# RelE: the Arg10–Glu36 helical face as an antibody site

## The site

This stretch of RelE poses a problem of mixed chemistry. Acidic side chains (Glu21, Asp22, Asp23, Asp32, Glu33, Glu36) crowd a helical surface that also carries two basic ones, Arg10 and Arg13. Between them lie small greasy or aromatic footholds: Ile11, Tyr17, Pro25 and Leu29. A binder has to answer the charges without giving up the footholds. RelE itself is the toxin half of a bacterial toxin–antitoxin pair.

The binder is an antibody Fv, with heavy chain HC and light chain LC, each numbered sequentially from its first residue. Structures and outcomes alike are computed estimates of interface quality; no experiment stands behind them. "The template" means the running best, to which each set of mutations is applied.

Target, RelE: MKTAWTLEARIDRSEIYTRIEDDDPVAALNMDELFEKRAADLIKHSMLGRAGRVSGTRELVVHPNYILIYDIAGDTIRILRVLHAAQHWPSKKH

Starting template, HC then LC: VH: EVQLVESGGGLVQPGGSLRLSCAASGYTSTFYQLHWVRQAPGKGLEWIGGILPRFGVTIFSPKFKGRFTISADTSKNTAYLQMNSLRAEDTAVYYCARKELGSKRDYWGQGTLVTVSS VL: DIQMTQSPSSLSASVGDRVTITCRASSSVSSRYLHWYQQKPGKAPKLLIYSASSLQSGVPSRFSGSRSGTDFTLTISSLQPEDFATYYCQQSYSPRTFGQGTKVEIK

Co-folded model of the target and the binder:
């Protein structure tokens, strides 16, 4: 098993990092390292997350404020998104 | 202290391609932003795009979308600007600029001249 | 995209003069994302002021930055001969844009 981060998930990481870094650079680094560590935990425990709100996805709570959205494609755990816990995903048109 | 050296500039024909390099020496971290900025002779500064290597994320000015790409090889402390379909208006000095995240310091290279002419 | 419009495009002033350069954003930009650069002929740009009003290390206190609405201002309180340069504002919110520059000439 290996992990891969989609472009969308990497963008999510960069936006979260940049936002926290404005206030606390050390906290920004620690949070991103936590995302990496928690994604790496899925290599040994791919079913650690719960069944996701979108069919075929899983959700791992990595911090009270953040979740990883992932799926499993062959031997690859794909990190699809890094979302704030209150964030709507996928977005609805209204 | 970080030092930046651009290389790979030179004379190229319209429609040609060129790859610029920005080599960094000193402290090496994946927590930085690297930007490409150009300046045509006698003109102002123009931001081309940037990369955040830790995340593999690039952003571009809409003007350069599709013709230019930015990449980084963190093992070599080097960023690249690949320029395709070059035009006369792309003639400029090309700078790389590096901003260390968590710091207010930024670093600029000396620039490398690209001349697009028949 | 946020466009930055600088005025004036150039100016001439005497040593000791107070010089003011204005940079207007086409839409609201947080002061956090507004920066000022100085560029001397044949040299790379140098960061002067970040986050609209914070002086970069090593920058003389005669330089200052301020904001009023969508207008950002760089002020040199007493122009010195070494201040001959072109000045650029830059917003870093997304995507980054520079103003067109203001050339300061010493009489």
């Amino acid at each position: 098993m290996k992990t891969a981060w989609t472009l969308e998930a990497r963008i999510d990481r960069s936006e979260i990092y940049t936002r926290i870094e404005d206030d606390d650079p050390v906290a920004a680094l620690n949070m991103d390292e936590l995302f990496e560590k928690r994604a790496a935990d899925l290599i040994k425990h791919s079913m650690l997350g719960r069944a996701g709100r979108v069919s075929g996805t899983r959700e791992l709570v990595v911090h009270p404020n953040y979740i990883l959205i992932y799926d499993i494609a062959g031997d690859t755990i794909r990190i699809l998104r890094v979302l704030h816990a209150a964030q709507h995903w996928p977005s609805k048109k209204h | 202290e970080v030092q930046l050296v651009e290389s790979g500039g030179g004379l190229v024909q319209p429609g040609g391609s060129l790859r610029l390099s920005c080599a960094a020496s000193g402290y090496t971290s994946t927590f930085y932003q690297l930007h490409w900025v150009r300046q045509a002779p006698g003109k102002g500064l123009e931001w081309i795009g940037g990369i955040l290597p830790r995340f593999g994320v690039t952003i571009f000015s809409p003007k350069f979308k599709g013709r230019f790409t930015i990449s980084a090889d963190t093992s070599k402390n080097t960023a690249y600007l690949q320029m395709n379909s070059l035009r006369a208006e792309d003639t400029a000095v090309y700078y790389c600029a590096r901003k260390e995240l968590g710091s207010k310091r930024d670093y600029w290279g000396q620039g490398t001249l690209v001349t697009v002419s028949s | 995209d946020i466009q930055m419009t600088q005025s004036p495009s150039s100016l001439s002033a005497s040593v000791g003069d107070r010089v003011t350069i204005t940079c207007r954003a086409s839409s609201s930009v947080s002061s956090r994302y507004l920066h000022w650069y100085q560029q001397k002929p044949g040299k790379a740009p140098k960061l002067l002021i970040y986050s609209a009003s914070s002086l970069q290390s090593g920058v003389p206190s005669r330089f200052s930055g301020s904001r009023s609405g969508t207008d950002f201002t760089l002020t040199i309180s007493s122009l010195q001969p070494e201040d001959f340069a072109t000045y650029y504002c830059q917003q870093s919110y997304s995507p980054r844009t520079f103003g067109q520059g203001t050339k300061v000439e010493i009489k």

## The CDR-H2 tip and its neighbours

The first design combines HC F31Y, L52Y and F55K. In the template, HC Phe31 (CDR-H1) packs against target Tyr17 and Leu29, and HC Leu52 (CDR-H2) only grazes Ser14 and Thr18. HC Phe55, at the CDR-H2 tip, covers Arg13, Ser14, Tyr17 and Asp32, while its backbone hydrogen-bonds to Arg10. The variant's engagement with the target likely fades, and by a large margin, so the template stays. The model offers no pose firm enough to read new contacts from. One plausible cause is F55K, which puts a positive charge near Arg10 and Arg13 in place of an aromatic ring.

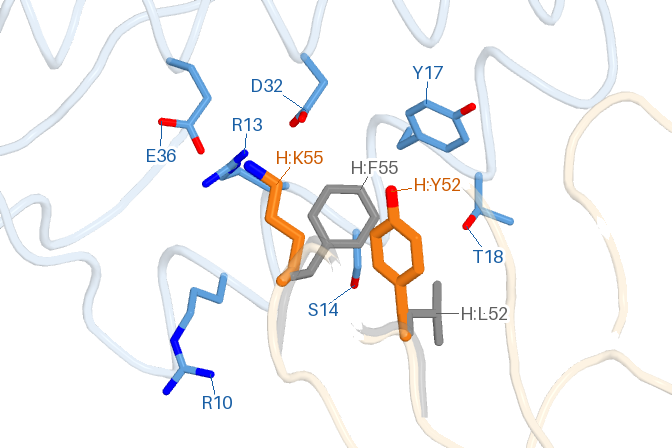
HC F55K and L52Y laid onto the earlier design's pose, old side chains gray and new ones orange, with target Arg10, Arg13, Ser14, Tyr17, Thr18, Asp32 and Glu36 in blue. Each close-up shows one of several predicted models, with close polar atoms joined by dashes; the text counts only contacts that most of the models share.

The next design carries HC Q33L, L34M and R54A. HC Gln33 and Leu34, in CDR-H1, have no steady contact with the target. HC Arg54 forms a salt bridge with target Asp32, though it also sits near the like charge of Arg13. Once these mutations are adopted, the binder is predicted to bind the target far more loosely, and the template is kept. No reliable pose emerges. R54A removes the charge that pairs with Asp32, which may explain much of the loss.

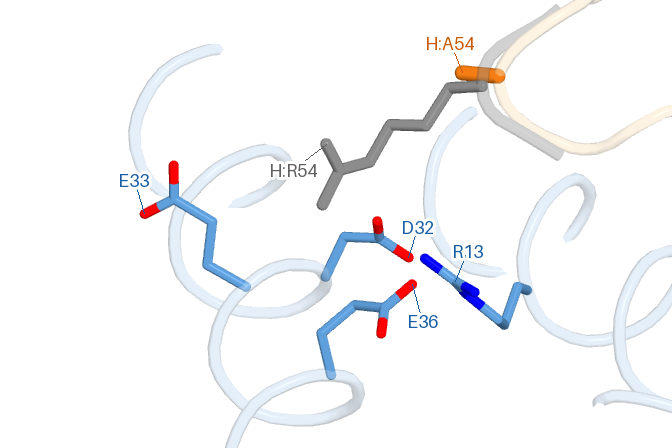
HC R54A with target Arg13, Asp32, Glu33 and Glu36.

Another design joins HC G56K and G102S with LC R32H. HC Gly56 gives a backbone hydrogen bond to target Arg10, HC Gly102 (CDR-H3) lies at the fringe of Glu21 and Pro25, and LC Arg32 (CDR-L1) forms a salt bridge with Asp23. The interaction made by this variant is predicted to lose strength against the running best, which stands. The new contacts cannot be read with confidence. Histidine is a weaker partner for Asp23 than a fully charged arginine, and G56K adds a positive charge near Arg10; either could contribute.

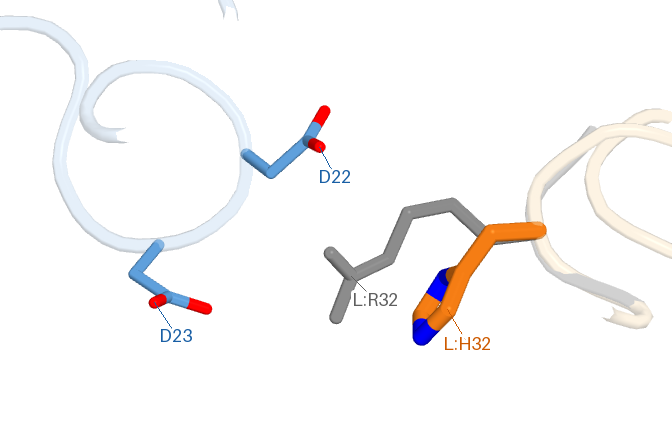
LC R32H laid onto the earlier design's pose, with target Asp22 and Asp23.

HC F31Q, HC F55L and LC R32I come together next. They alter the Phe31 contact with target Tyr17 and Leu29, the broad Phe55 contact, and the LC Arg32 salt bridge to Asp23. The variant's engagement with the target likely fades sharply, and the template does not change. The model settles on no clear pose. Two aromatic rings and one charge pair are given up at once, so the loss is unsurprising but cannot be divided among them.

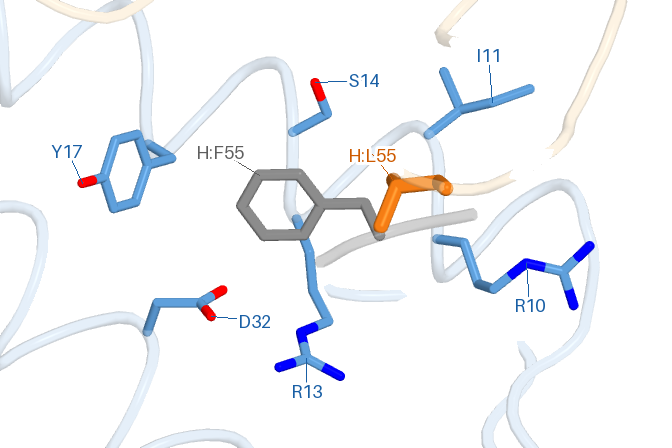
HC F55L with target Arg10, Ile11, Arg13, Ser14, Tyr17 and Asp32.

A further design makes HC F55K, G56P and G102R. The first two change neighbouring residues whose backbones both hydrogen-bond to target Arg10; Gly102 touches Glu21 and Pro25 only lightly. With these mutations the binder is expected to bind much more loosely, and the template carries on. Again the contacts stay unresolved. Proline has no backbone NH to offer and is stiffer than glycine, so G56P may disturb the loop, while F55K again brings a positive charge towards the arginines.

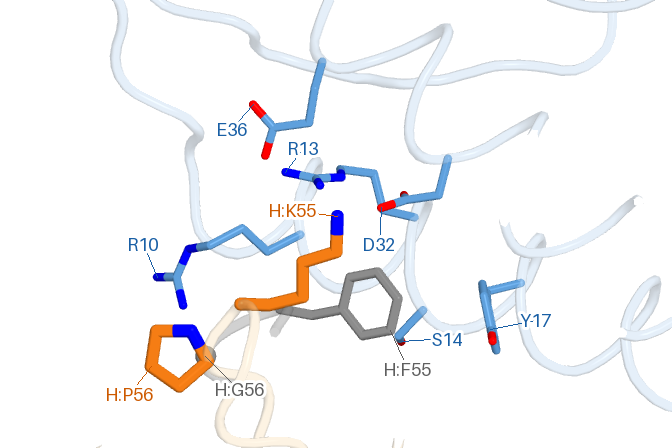
HC F55K and G56P laid onto the earlier design's pose, with target Arg10, Arg13, Ser14, Tyr17, Asp32 and Glu36.

## CDR-H1 and the Tyr17 foothold

Here the mutations are HC F31Y, P53A and R105L. HC Phe31 packs on target Tyr17 and Leu29; HC Pro53 (CDR-H2) and Arg105 (CDR-H3) make no steady contact. The interaction made by this variant is predicted to keep the strength of the running best, about level with it, and the template is retained. Tyr31 still covers Tyr17 and Leu29, reaches Asp32 and Glu33, and adds a hydrogen bond to Asp32. Meanwhile the Gly56 backbone bond to Arg10 disappears, which may offset the gain.

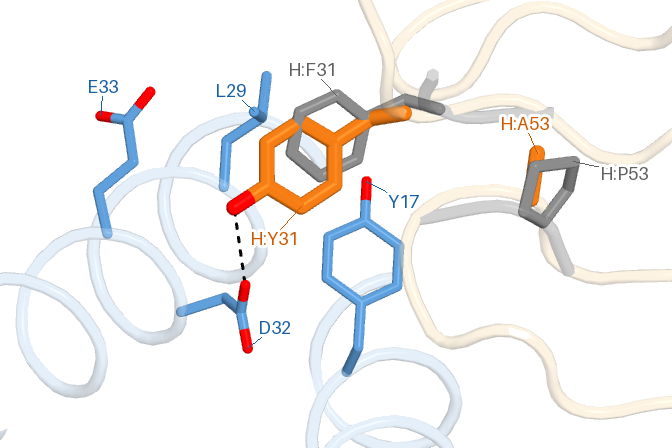
HC F31Y and P53A with target Tyr17, Leu29, Asp32 and Glu33.

The next design has HC L34I, L52F and S103R. HC Leu34 has no steady target contact, Leu52 grazes Ser14 and Thr18, and Ser103 (CDR-H3) just reaches Glu21. The variant's engagement with the target likely intensifies, and it becomes the new template. Phe52 now packs on Ser14 and Tyr17, whereas Ile34 and Arg103 show no steady contact. The larger aromatic side chain probably helps by filling space beside Tyr17, though the three mutations are not separated.

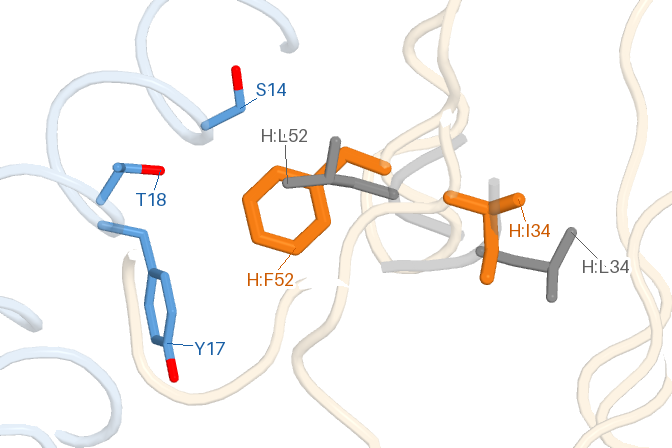
HC L52F and L34I with target Ser14, Tyr17 and Thr18.

## CDR-H3 and the acidic turn

HC Q33E, T58S and K104R are applied to the new template. HC Gln33 now skims target Thr18, while Thr58 (CDR-H2) and Lys104 (CDR-H3) have no steady contact. With the three in place, the binder is predicted to bind more loosely, and the template is unchanged. Arg104 does gain a hydrogen bond to the backbone of Asp22, and HC Phe31 packs on Asp32. The modelled contacts therefore do not explain the loss.

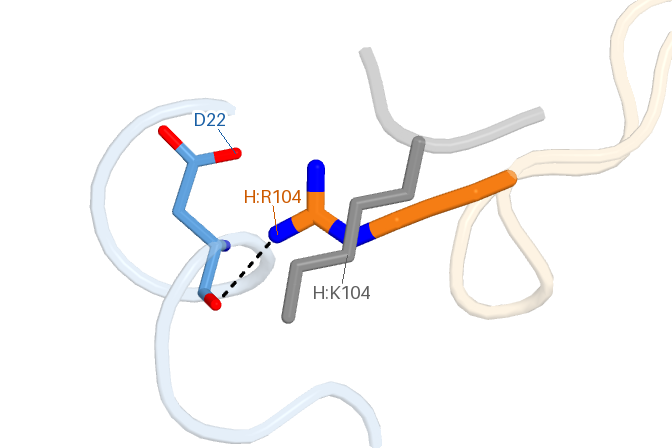
HC K104R with target Asp22.

The following design holds HC F55N, L101R and G102N. HC Phe55 keeps its broad contact and its backbone bond to target Arg10; Leu101 brushes Glu21, and the backbone of Gly102 hydrogen-bonds to Glu21. The interaction made by this variant is predicted to lose a great deal of strength against the running best, which remains. No pose is trustworthy here. Asparagine is small and polar, a poor stand-in for the ring at position 55, but the CDR-H3 changes may matter too.

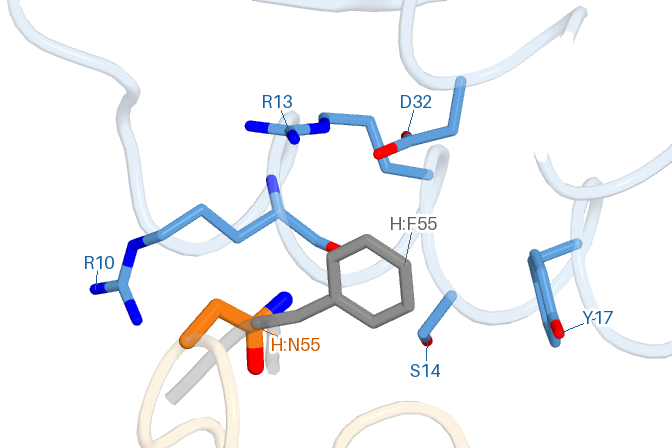
HC F55N laid onto the earlier design's pose, with target Arg10, Arg13, Ser14, Tyr17 and Asp32.

HC Q33E and K104R return, this time with R105L. HC Gln33 skims target Thr18, and neither Lys104 nor Arg105 has a steady contact. The variant's engagement with the target likely intensifies greatly, and it becomes the template. None of the three new side chains gains a steady contact. Elsewhere, HC Lys99 forms a salt bridge with Glu21, LC Tyr33 hydrogen-bonds to Asp22, and HC Val57 packs on Ser14, while Phe31 and Phe52 lose some packing and Gly102 its backbone bond. The benefit seems indirect. Compared with the earlier Q33E/K104R set, either gaining R105L or omitting T58S could make the difference.

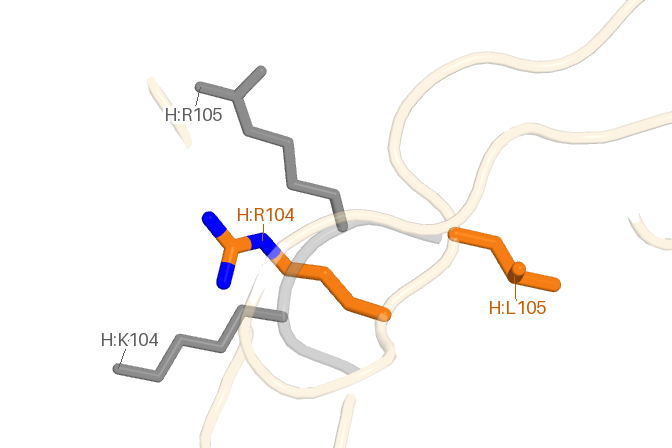
HC K104R and R105L, with no target residue close enough to be drawn.

## The CDR-H2 tip beside CDR-L1

This design pairs HC F55L and V57T with LC Y33L. HC Phe55 spans target Arg13, Ser14, Tyr17 and Asp32; HC Val57 packs on Arg10, Ile11 and Ser14; LC Tyr33 packs on Asp22 and hydrogen-bonds to it. Once the variant is adopted, the binder is predicted to bind the target more loosely, and the template stays. The pose itself shifts: Leu55 only skims Glu15 and Thr18, Thr57 loses steady contact, and LC Leu33 packs on Pro25 and Val26. Smaller or more polar side chains at the H2 tip may no longer hold the original placement.

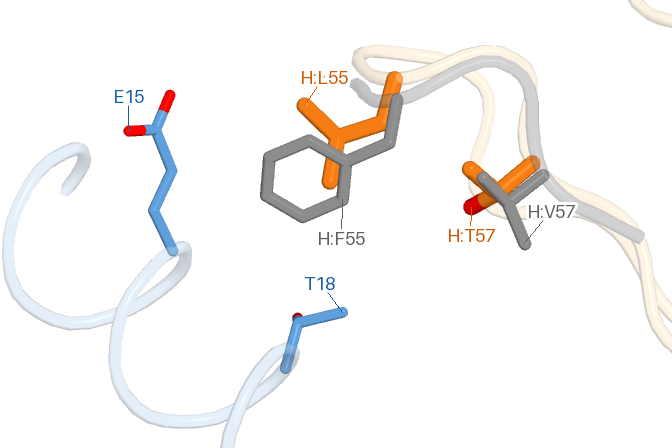
HC F55L and V57T, the old binder laid onto the new pose, with target Glu15 and Thr18.

HC E33Y, F55Y and K99R follow. HC Glu33 lies at the edge of target Thr18, Phe55 makes its usual contacts, and Lys99 holds a salt bridge with Glu21. The interaction made by this variant is predicted to lose strength heavily against the running best, which is kept. Yet Tyr33 hydrogen-bonds to Thr18, Arg99 retains the salt bridge, and Tyr55 keeps the Arg10 backbone bond and gains a hydrogen bond to Asp32, though it no longer packs on Tyr17. These contacts do not account for so large a drop.

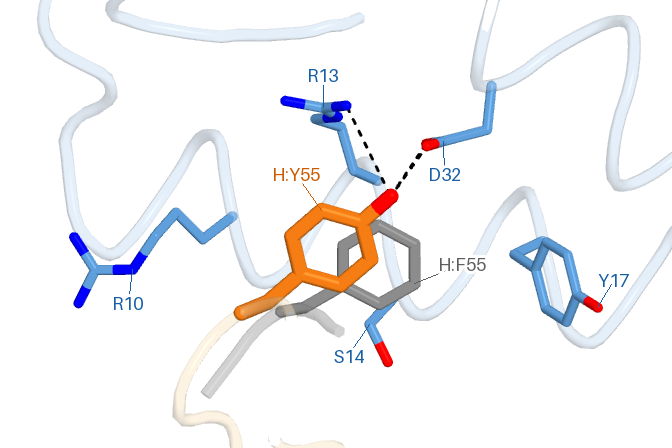
HC F55Y with target Arg10, Arg13, Ser14, Tyr17 and Asp32.

## Charge pairs across the acidic helices

The next set is HC R54K and R103K with LC Y33F. HC Arg54 now bridges both target Asp32 and Glu36, HC Arg103 forms a salt bridge with Asp22, and LC Tyr33 packs on and hydrogen-bonds to Asp22. The variant's engagement with the target likely fades, and the template holds. Lys54 keeps Glu36 but loses Asp32, and LC Phe33 has no hydroxyl to hydrogen-bond with Asp22. Lys103 still pairs with Asp22 and adds Glu21, so the losses at the other two positions are the likelier cause.

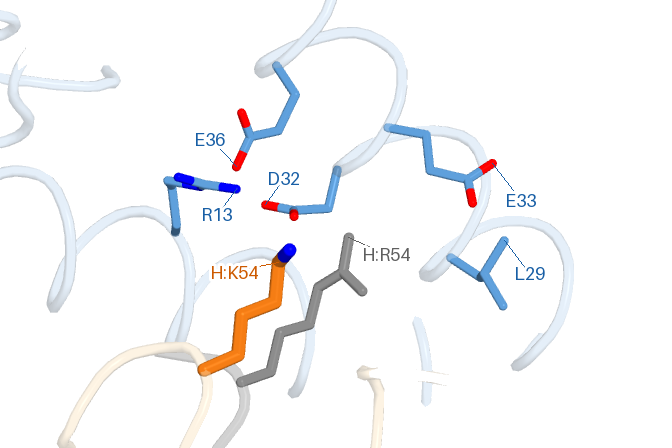
HC R54K with target Arg13, Leu29, Asp32, Glu33 and Glu36.

HC R54S, L101R and R103T are tried together. HC Arg54 bridges target Asp32 and Glu36, Leu101 packs on Glu21 and Pro25, and Arg103 pairs with Asp22. With all three changed, the binder is expected to bind far more loosely, so the template persists. Ser54 has no steady contact, Arg101 barely reaches Glu21, and Thr103 only skims Thr18. HC Arg104 picks up a salt bridge with Asp22, but this probably cannot replace the charge pairs lost at 54 and 103.

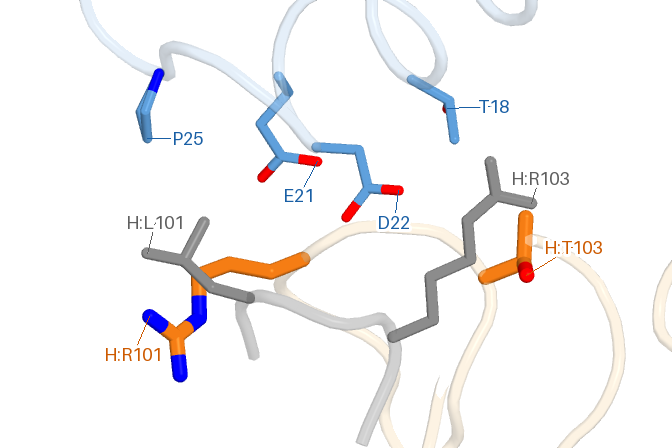
HC L101R and R103T with target Thr18, Glu21, Asp22 and Pro25.

Another design takes HC F52L and L101R with LC R32D. HC Phe52 packs on target Tyr17, Leu101 on Glu21 and Pro25, and LC Arg32 bridges Asp23. The interaction made by this variant is predicted to lose much of its strength against the running best, and the template remains. Leu52 merely grazes Ser14, Tyr17 and Thr18, Arg101 packs on Glu21 and Asp22, and LC Asp32 has no steady contact. R32D sets a negative charge towards a negative patch, a likely contributor.

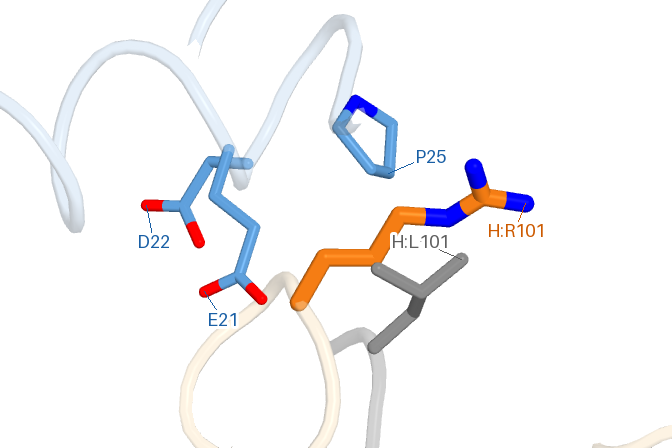
HC L101R with target Glu21, Asp22 and Pro25.

HC R54K and F55E are combined with LC Y33F. The residues replaced are the HC Arg54 bridge to target Asp32 and Glu36, the broad HC Phe55 contact, and the LC Tyr33 contact with Asp22. The variant's engagement with the target likely fades severely, and the template is not replaced. The new interface cannot be modelled with confidence. F55E exchanges a ring for a negative charge close to Asp32, which may well add to the cost of the other two.

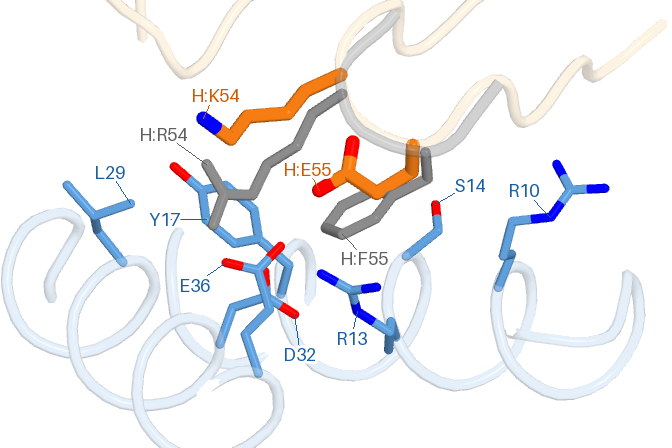
HC F55E and R54K laid onto the earlier design's pose, with target Arg10, Arg13, Ser14, Tyr17, Leu29, Asp32 and Glu36.

HC F31Y and R54L are joined by LC R32L. HC Phe31 now only brushes target Leu29, HC Arg54 bridges Asp32 and Glu36, and LC Arg32 bridges Asp23. Once the variant is adopted, the binder is predicted to bind the target far more loosely, leaving the template in place. Tyr31 packs on Leu29, but Leu54 and LC Leu32 have only marginal contact with Asp32 and Asp23. Uncharged leucines cannot form the salt bridges, which probably outweighs the gain at position 31.

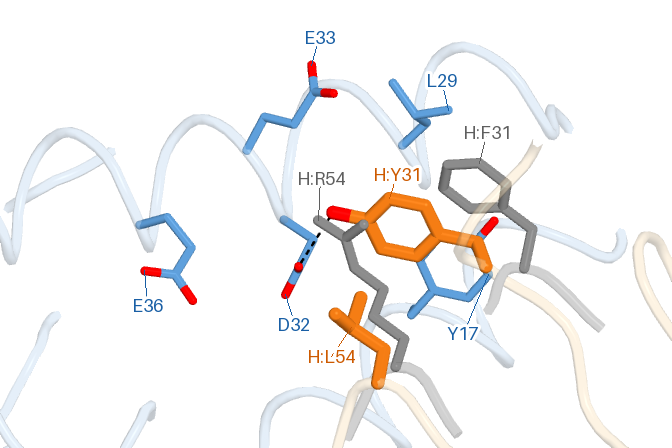
HC R54L and F31Y with target Tyr17, Leu29, Asp32, Glu33 and Glu36.

## The overall best

The best design is the template set by HC Q33E, K104R and R105L, on top of the earlier L34I, L52F and S103R. It is predicted to bind far more strongly than the starting design.

Overall best, HC then LC: VH: EVQLVESGGGLVQPGGSLRLSCAASGYTSTFYEIHWVRQAPGKGLEWIGGIFPRFGVTIFSPKFKGRFTISADTSKNTAYLQMNSLRAEDTAVYYCARKELGRRLDYWGQGTLVTVSS VL: DIQMTQSPSSLSASVGDRVTITCRASSSVSSRYLHWYQQKPGKAPKLLIYSASSLQSGVPSRFSGSRSGTDFTLTISSLQPEDFATYYCQQSYSPRTFGQGTKVEIK

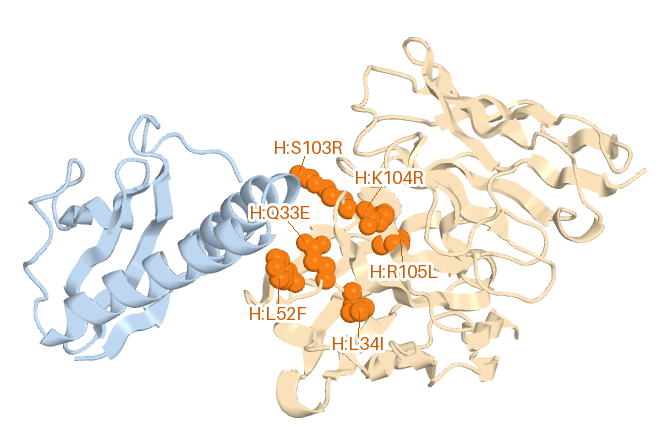
The whole final complex, target pale blue and binder pale orange, with side chains that differ from the start as orange spheres.

## What this site wants from a binder

The predictions favor an aromatic ring at the CDR-H2 tip, flanked by positive charges that meet the acidic residues. HC Phe55 is the centre: lysine, leucine, asparagine, tyrosine and glutamate all appear in weaker designs, always with companions, so the pattern is firmer than any single case. HC Phe52 adds packing on target Tyr17. Nearby, Gly56 and Val57 look best left alone, on thinner evidence.

Arginine suits HC 54, facing Asp32 and Glu36, and LC 32, facing Asp23. Neutral replacements at either position accompany losses, as do lysine at HC 54 and histidine or aspartate at LC 32. HC Arg103 and Lys99 supply charge for Asp22 and Glu21, and LC Tyr33 adds a hydrogen bond to Asp22.

HC Leu101 favors staying hydrophobic beside Pro25, since arginine there appears only in much weaker designs, though never alone. Position 31 seems more forgiving between phenylalanine and tyrosine. The advantage of the Q33E, K104R and R105L set remains unassigned. Above all, the predictions argue against giving up the arginine charge pairs, placing acids against the acidic patch, or replacing the Phe55 ring.